# A minibinder against a bacterial DNA repair methyltransferase

The binder covers a patch of loops and helices on bacterial methylated-DNA--[protein]-cysteine S-methyltransferase, where hydrophobic side chains lie among charged ones. It meets this surface with an N-terminal loop, two helices and the turn between them.

Target sequence: MDSNKPFNQQCYDLLRQIPKGKVVTYADIAHRLGGKAYQAVGNAMANNPDVIIVPCHRVVNSNGAIGKYALGTEKKITLLQEEGVELDTDKGKVLNLDKQRHTFL

Starting binder: QYHIYEGPYDASDPREVERALRMQYIQMKRTVATMKREGYSEKLIRRVANDYEGAYRRIRRAAA

The predicted pose of the binder on its target:
Amino acid sequence: MDSNKPFNQQCYDLLRQIPKGKVVTYADIAHRLGGKAYQAVGNAMANNPDVIIVPCHRVVNSNGAIGKYALGTEKKITLLQEEGVELDTDKGKVLNLDKQRHTFL
Amino acid sequence: QYHIYEGPYDASDPREVERALRMQYIQMKRTVATMKREGYSEKLIRRVANDYEGAYRRIRRAAA
Repeated sequence: MDSNKPFNQQCYDLLRQIPKGKVVTYADIAHRLGGKAYQAVGNAMANNPDVIIVPCHRVVNSNGAIGKYALGTEKKITLLQEEGVELDTDKGKVLNLDKQRHTFL
Repeated sequence: QYHIYEGPYDASDPREVERALRMQYIQMKRTVATMKREGYSEKLIRRVANDYEGAYRRIRRAAA
């Protein structure tokens, strides 16, 4: 990662690597950037200027909970389902998170 | 629930209103093109486009 880039840009560059049908957690992004800046990662997601293009909808909580989204939780659920991510819609969680999880290299 | 970005703009300044309307249109076009390329359903694409169109109408009404 280019550490001279703004933090939000570093987050968005990681998001672009997440394939359709996979998810990551806020913690995965924070740890990949060498830290524990969980709130700053969350703020980067909330300020994403290019929703869908920069796929912040593919970021979920570590317990699998889908969480908030700029276009609303309903659209986040629909986007993930159409991408092939299996969800427990009653609990608002990704099913079997590790099976559907992208690992940054 | 979050709304699609409308950004701060001065509704009494016609240049800022024009820029905000242009940005809504440009962003909608880019997002729809990406969704089509990625193979999302037309129903979902239409719902997303409607959110951008709503933001566009809100900006126009605020400037009127």

Every structure and outcome here comes from computed predictions, not from measured binding. Each variant is compared with the parent, the best design so far. Residues are the binder's unless marked as the target's.

## The helices and the N-terminal loop

Q: What happens with leucine in place of Thr31 in helix 1 and asparagine in place of Leu44 in helix 2?

A: The pair is expected to reduce affinity greatly. In the parent, Thr31 rests on target Ile52, and Leu44 on target Thr78, Leu79 and Glu82. The variant cannot be placed reliably, and neither substitution can be blamed alone.

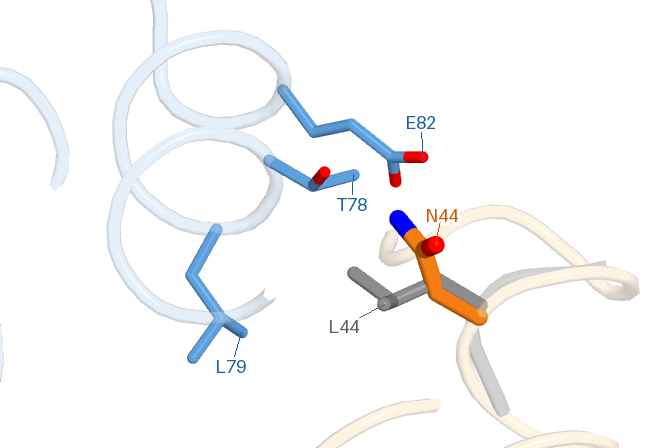
Asparagine (orange) in place of Leu44 (gray), overlaid on the parent's pose, with target Thr78, Leu79 and Glu82 (blue). These views use one predicted model apiece and draw its polar contacts as dashes; the discussion ignores those that don't recur across predictions.

Q: How does proline in place of Tyr5, in the N-terminal loop, fare?

A: It is expected to enhance affinity, and this variant becomes the parent. Tyrosine has no lasting contact, while proline grazes target Ala46, Asn48 and Ala70. Tyr2 gains target Gly72, though Tyr40 loses its hydrogen bond to target Arg58. Proline's ring may steady the loop by restricting its backbone.

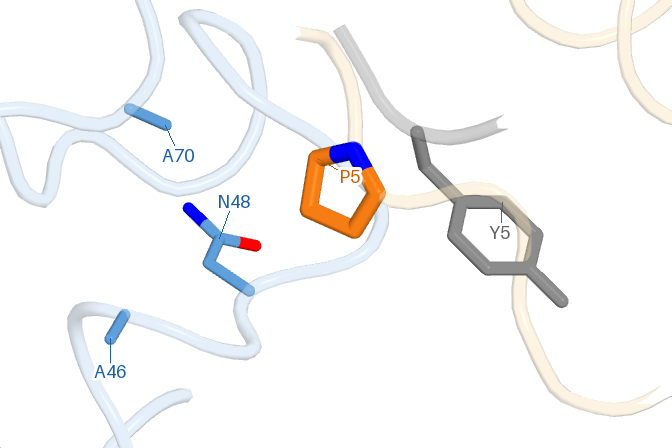
Proline in place of Tyr5, with target Ala46, Asn48 and Ala70.

Q: What about tyrosine in place of Thr31?

A: This is expected to hurt badly. Threonine fits against target Ile52, but with tyrosine no dependable binding arrangement emerges. The ring is probably too large for the space.

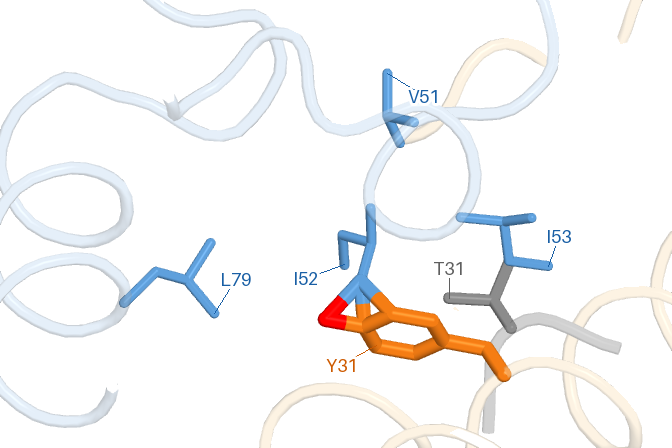
Tyrosine in place of Thr31, with target Val51, Ile52, Ile53 and Leu79.

Q: And arginine in place of Gln27, a turn earlier in helix 1?

A: Arginine is expected to help and is carried forward. Glutamine only brushes target Pro49 and Asp50; arginine lies against both and forms a salt bridge with the aspartate. Arg30 loses its own bridge to that residue, so the benefit may owe as much to packing as to charge.

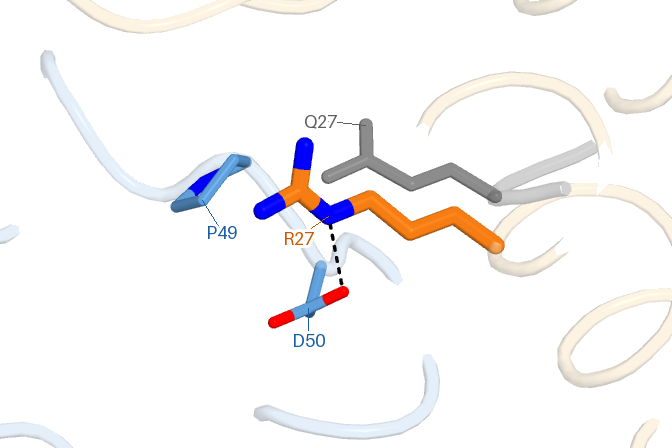
Arginine in place of Gln27, with target Pro49 and Asp50.

Q: What does leucine in place of Ile4 do in the loop?

A: Predicted affinity is about the same, and the parent stays. Leucine keeps target Val51 and Leu71 while losing target Pro49, suggesting that either hydrophobic shape serves.

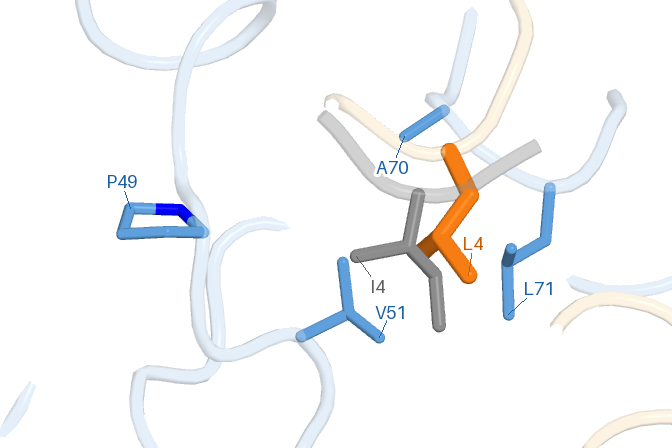
Leucine in place of Ile4, with target Pro49, Val51 and Leu71.

## Around the turn and along the loop

Q: What follows from phenylalanine in place of Leu44, early in helix 2?

A: It is expected to reduce affinity sharply. Leucine nestles against the target helix bearing Thr78, Leu79 and Glu82, whereas the variant has no reliable placement. Hydrophobicity alone seems insufficient; shape probably matters too.

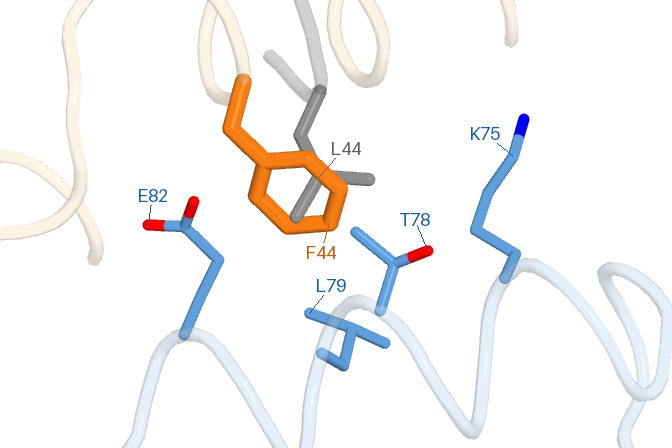
Phenylalanine in place of Leu44, with target Lys75, Thr78, Leu79 and Glu82.

Q: How about aspartate in place of Glu38, at the end of helix 1?

A: Little change is expected, so glutamate stays. Both acids make a hydrogen bond with target Lys20 that involves backbone, and Arg30's restored bridge to target Asp50 brings no evident benefit.

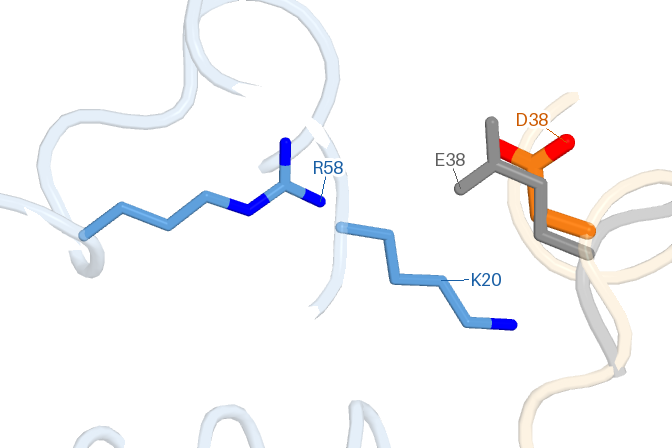
Aspartate in place of Glu38, with target Lys20 and Arg58.

Q: Back in the loop, what does methionine in place of Pro5 do?

A: It is expected to leave affinity much as it is, and proline stays. Contact shifts from target Asn47 and Asn48 to target Leu71, while Tyr2 and Ile4 lose some packing. Gains and losses may cancel, so a rigid ring is not the only option.

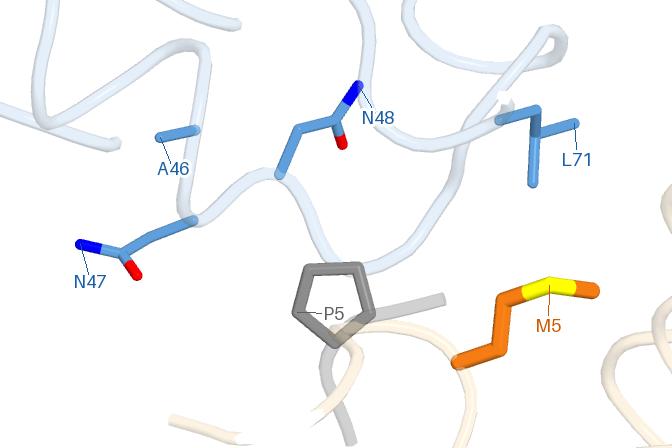
Methionine in place of Pro5, with target Asn47, Asn48 and Leu71.

Q: What of arginine in place of Glu38 together with phenylalanine in place of Leu44?

A: The combination is expected to hurt severely. The parent's contacts with target Lys20 and the target helix give way to an uncertain pose. Phenylalanine alone already does comparable harm, so arginine's effect is unknown.

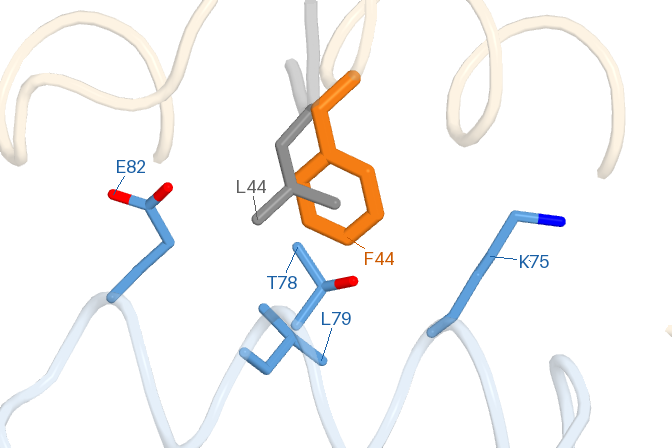
Phenylalanine in place of Leu44, with target Lys75, Thr78, Leu79 and Glu82.

Q: What comes of leucine in place of Glu6 in the loop, plus alanine in place of Arg47 in helix 2?

A: Together they are expected to enhance affinity, and both enter the parent. Position 6 has no persistent contact before or after. Arg47 bridges to target Glu74 but also lies near the positive target Lys75, which alanine merely skims. Relief of that repulsion may outweigh the lost bridge, though neither substitution is tested alone.

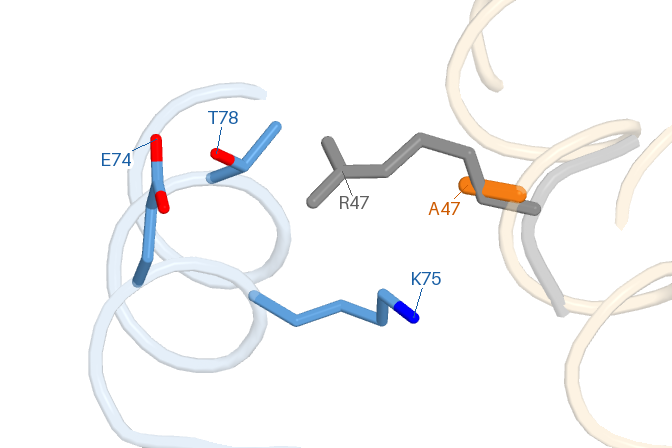
Alanine in place of Arg47, with target Glu74, Lys75 and Thr78.

Q: How does valine in place of Ile4 compare?

A: Affinity is expected to hold roughly level, and isoleucine stays. The shorter valine only grazes target Val51 and Leu71, and His3 loses its backbone hydrogen bond to target Ala70. New packing of Tyr52 on target Val51 may compensate.

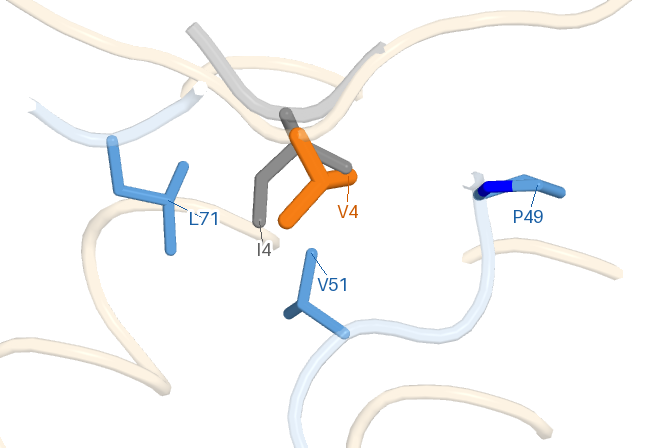
Valine in place of Ile4, with target Pro49, Val51 and Leu71.

## The faces of the two helices

Q: What happens with glutamine in place of Arg30 in helix 1 and alanine in place of Leu44?

A: These are expected to reduce affinity greatly. Glutamine gives up the salt bridge to target Asp50 and scarcely reaches target Ile53. Alanine retains only a faint touch on target Glu82. Either loss, of charge pairing or of packing, could be responsible.

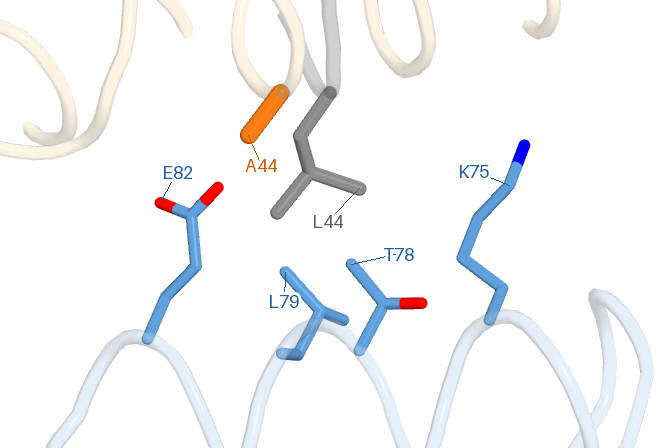
Alanine in place of Leu44, with target Thr78, Leu79 and Glu82.

Q: What does leucine in place of Thr31 do alone?

A: It is expected to hurt. Leucine still meets target Ile52, and contacts are added elsewhere, so the contacts do not explain the result; crowding is one possibility. The harm is milder than when Asn44 accompanies it, although the parents differ.

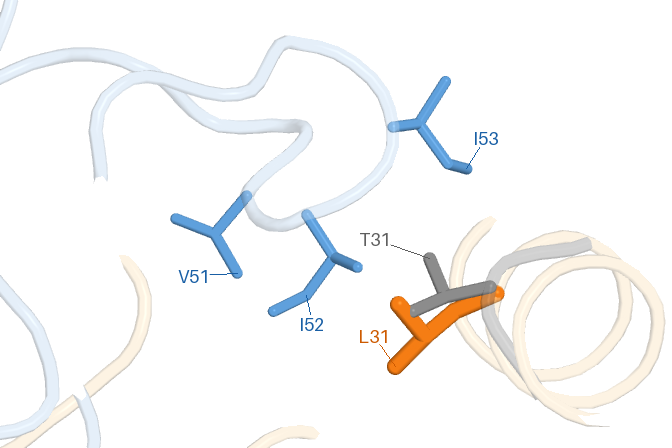
Leucine in place of Thr31, with target Val51, Ile52 and Ile53.

Q: In helix 2, what about isoleucine in place of Ala47 with phenylalanine in place of Tyr52?

A: No clear change is expected, and neither is kept. Light touches become firmer packing, Ile47 on target Lys75 and Phe52 on target Val51. More contact need not mean higher predicted affinity.

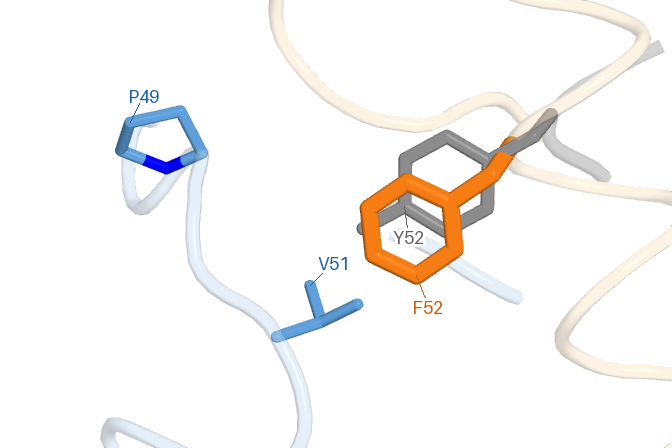
Phenylalanine in place of Tyr52, with target Pro49 and Val51.

Q: And phenylalanine in place of the loop's Tyr2, with isoleucine in place of Thr31?

A: This variant is expected to reduce affinity. Phe2 keeps target Leu71 and Gly72, while Ile31 spreads from target Ile52 onto target Asp50, Val51 and Ile53. Excess bulk at position 31 would fit the other variants there, but the lost hydroxyl of Tyr2 could contribute.

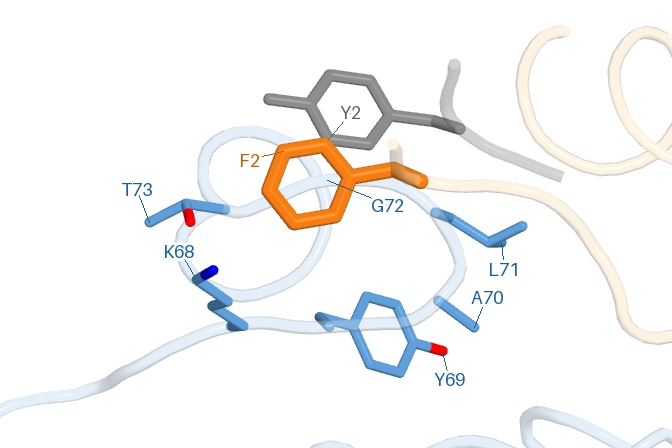
Phenylalanine in place of Tyr2, with target Lys68 through Thr73.

Q: How does threonine in place of Asp51, in helix 2, fare?

A: Threonine is expected to hurt. It preserves packing against target Leu71 but, being neutral, cannot form the salt bridge with target Lys75, which probably explains the loss.

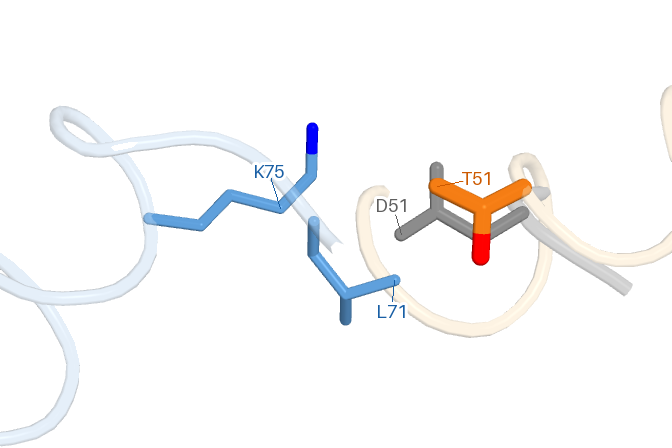
Threonine in place of Asp51, with target Leu71 and Lys75.

## Contacts with the target's loops

Q: What does tyrosine in place of Ile4 do?

A: It is expected to reduce affinity. The ring reaches target Val51 as well as Leu71, but Tyr2 loses target Gly72, and both His3 and Pro5 lose target Ala70. A site that accepts valine and leucine may take tyrosine only by shifting the loop.

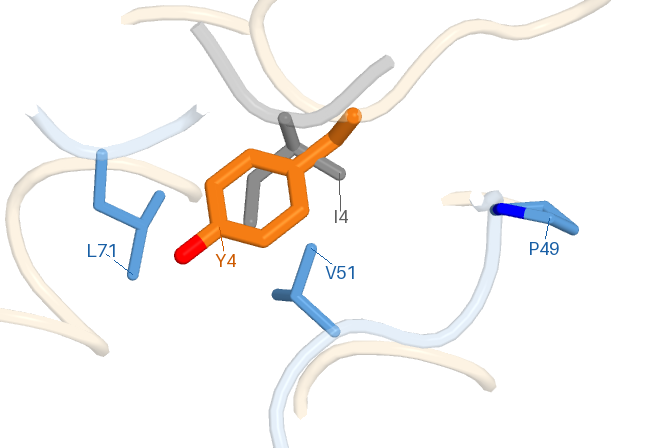
Tyrosine in place of Ile4, with target Pro49, Val51 and Leu71.

Q: What about glutamate in place of Tyr52?

A: This is expected to hurt greatly. Tyrosine only brushes target Pro49 and Val51, and glutamate still brushes the valine, so direct contacts explain little. The binder's loop loses contacts with target Asn47, Ala70 and Gly72. An aromatic ring here may support that loop, or a charge may sit poorly in nonpolar surroundings.

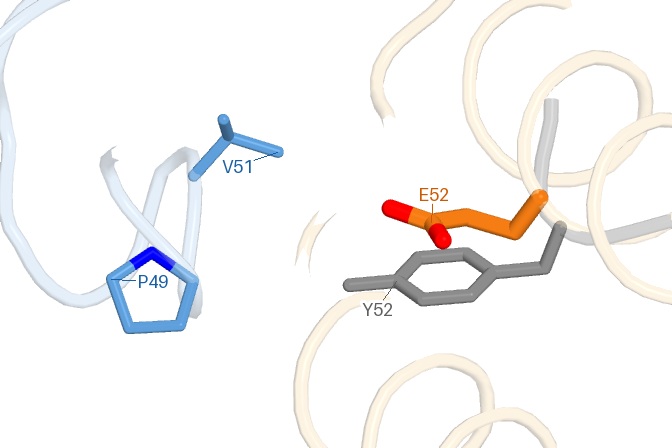
Glutamate in place of Tyr52, with target Pro49 and Val51.

Q: How does leucine in place of the loop's His3 compare?

A: Leucine is expected to reduce affinity. The backbone hydrogen bond to target Ala70 survives, and helix 2 even gains packing, so the contacts leave this result unexplained.

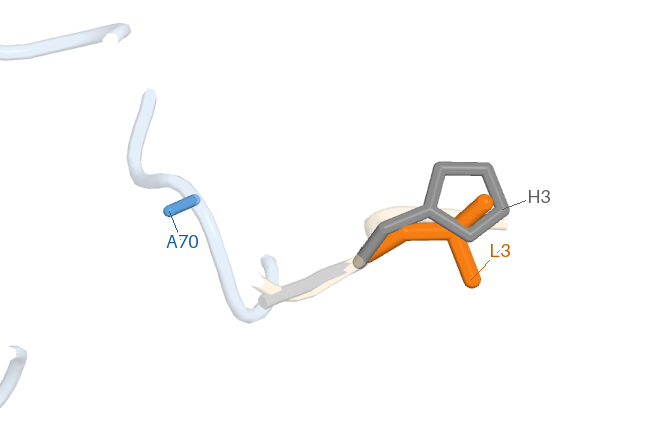
Leucine in place of His3, with target Ala70.

## The whole interface

The best design carries Pro5, Leu6, Arg27 and Ala47. Together they are expected to enhance affinity greatly over the start, and the interface is predicted with confidence.

Final binder: QYHIPLGPYDASDPREVERALRMQYIRMKRTVATMKREGYSEKLIRAVANDYEGAYRRIRRAAA

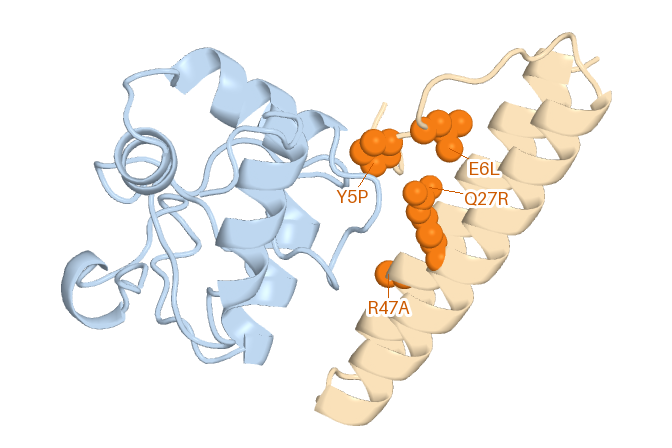
The final complex, with the target pale blue, the binder pale orange and side chains that differ from the start as orange spheres.

The predictions favor closely fitted side chains on the helices: a small threonine at position 31 against target Ile52, and leucine at 44 against target Thr78, Leu79 and Glu82. They also favor complementary charges, with Arg27 and Arg30 beside target Asp50, Asp51 beside target Lys75, and possibly a neutral residue at 47. Tyr40 and Ser41 hydrogen-bond to target Glu83 and Glu82, respectively, though neither is varied.

In the loop, the predictions favor histidine at 3, an aliphatic side chain at 4 against target Leu71, and proline or methionine at 5. Position 52 appears to need an aromatic ring, while 38 accepts either acid. They argue against more bulk at 31, aromatic rings at 4 or 44, an acid at 52, and removing the charge at 51.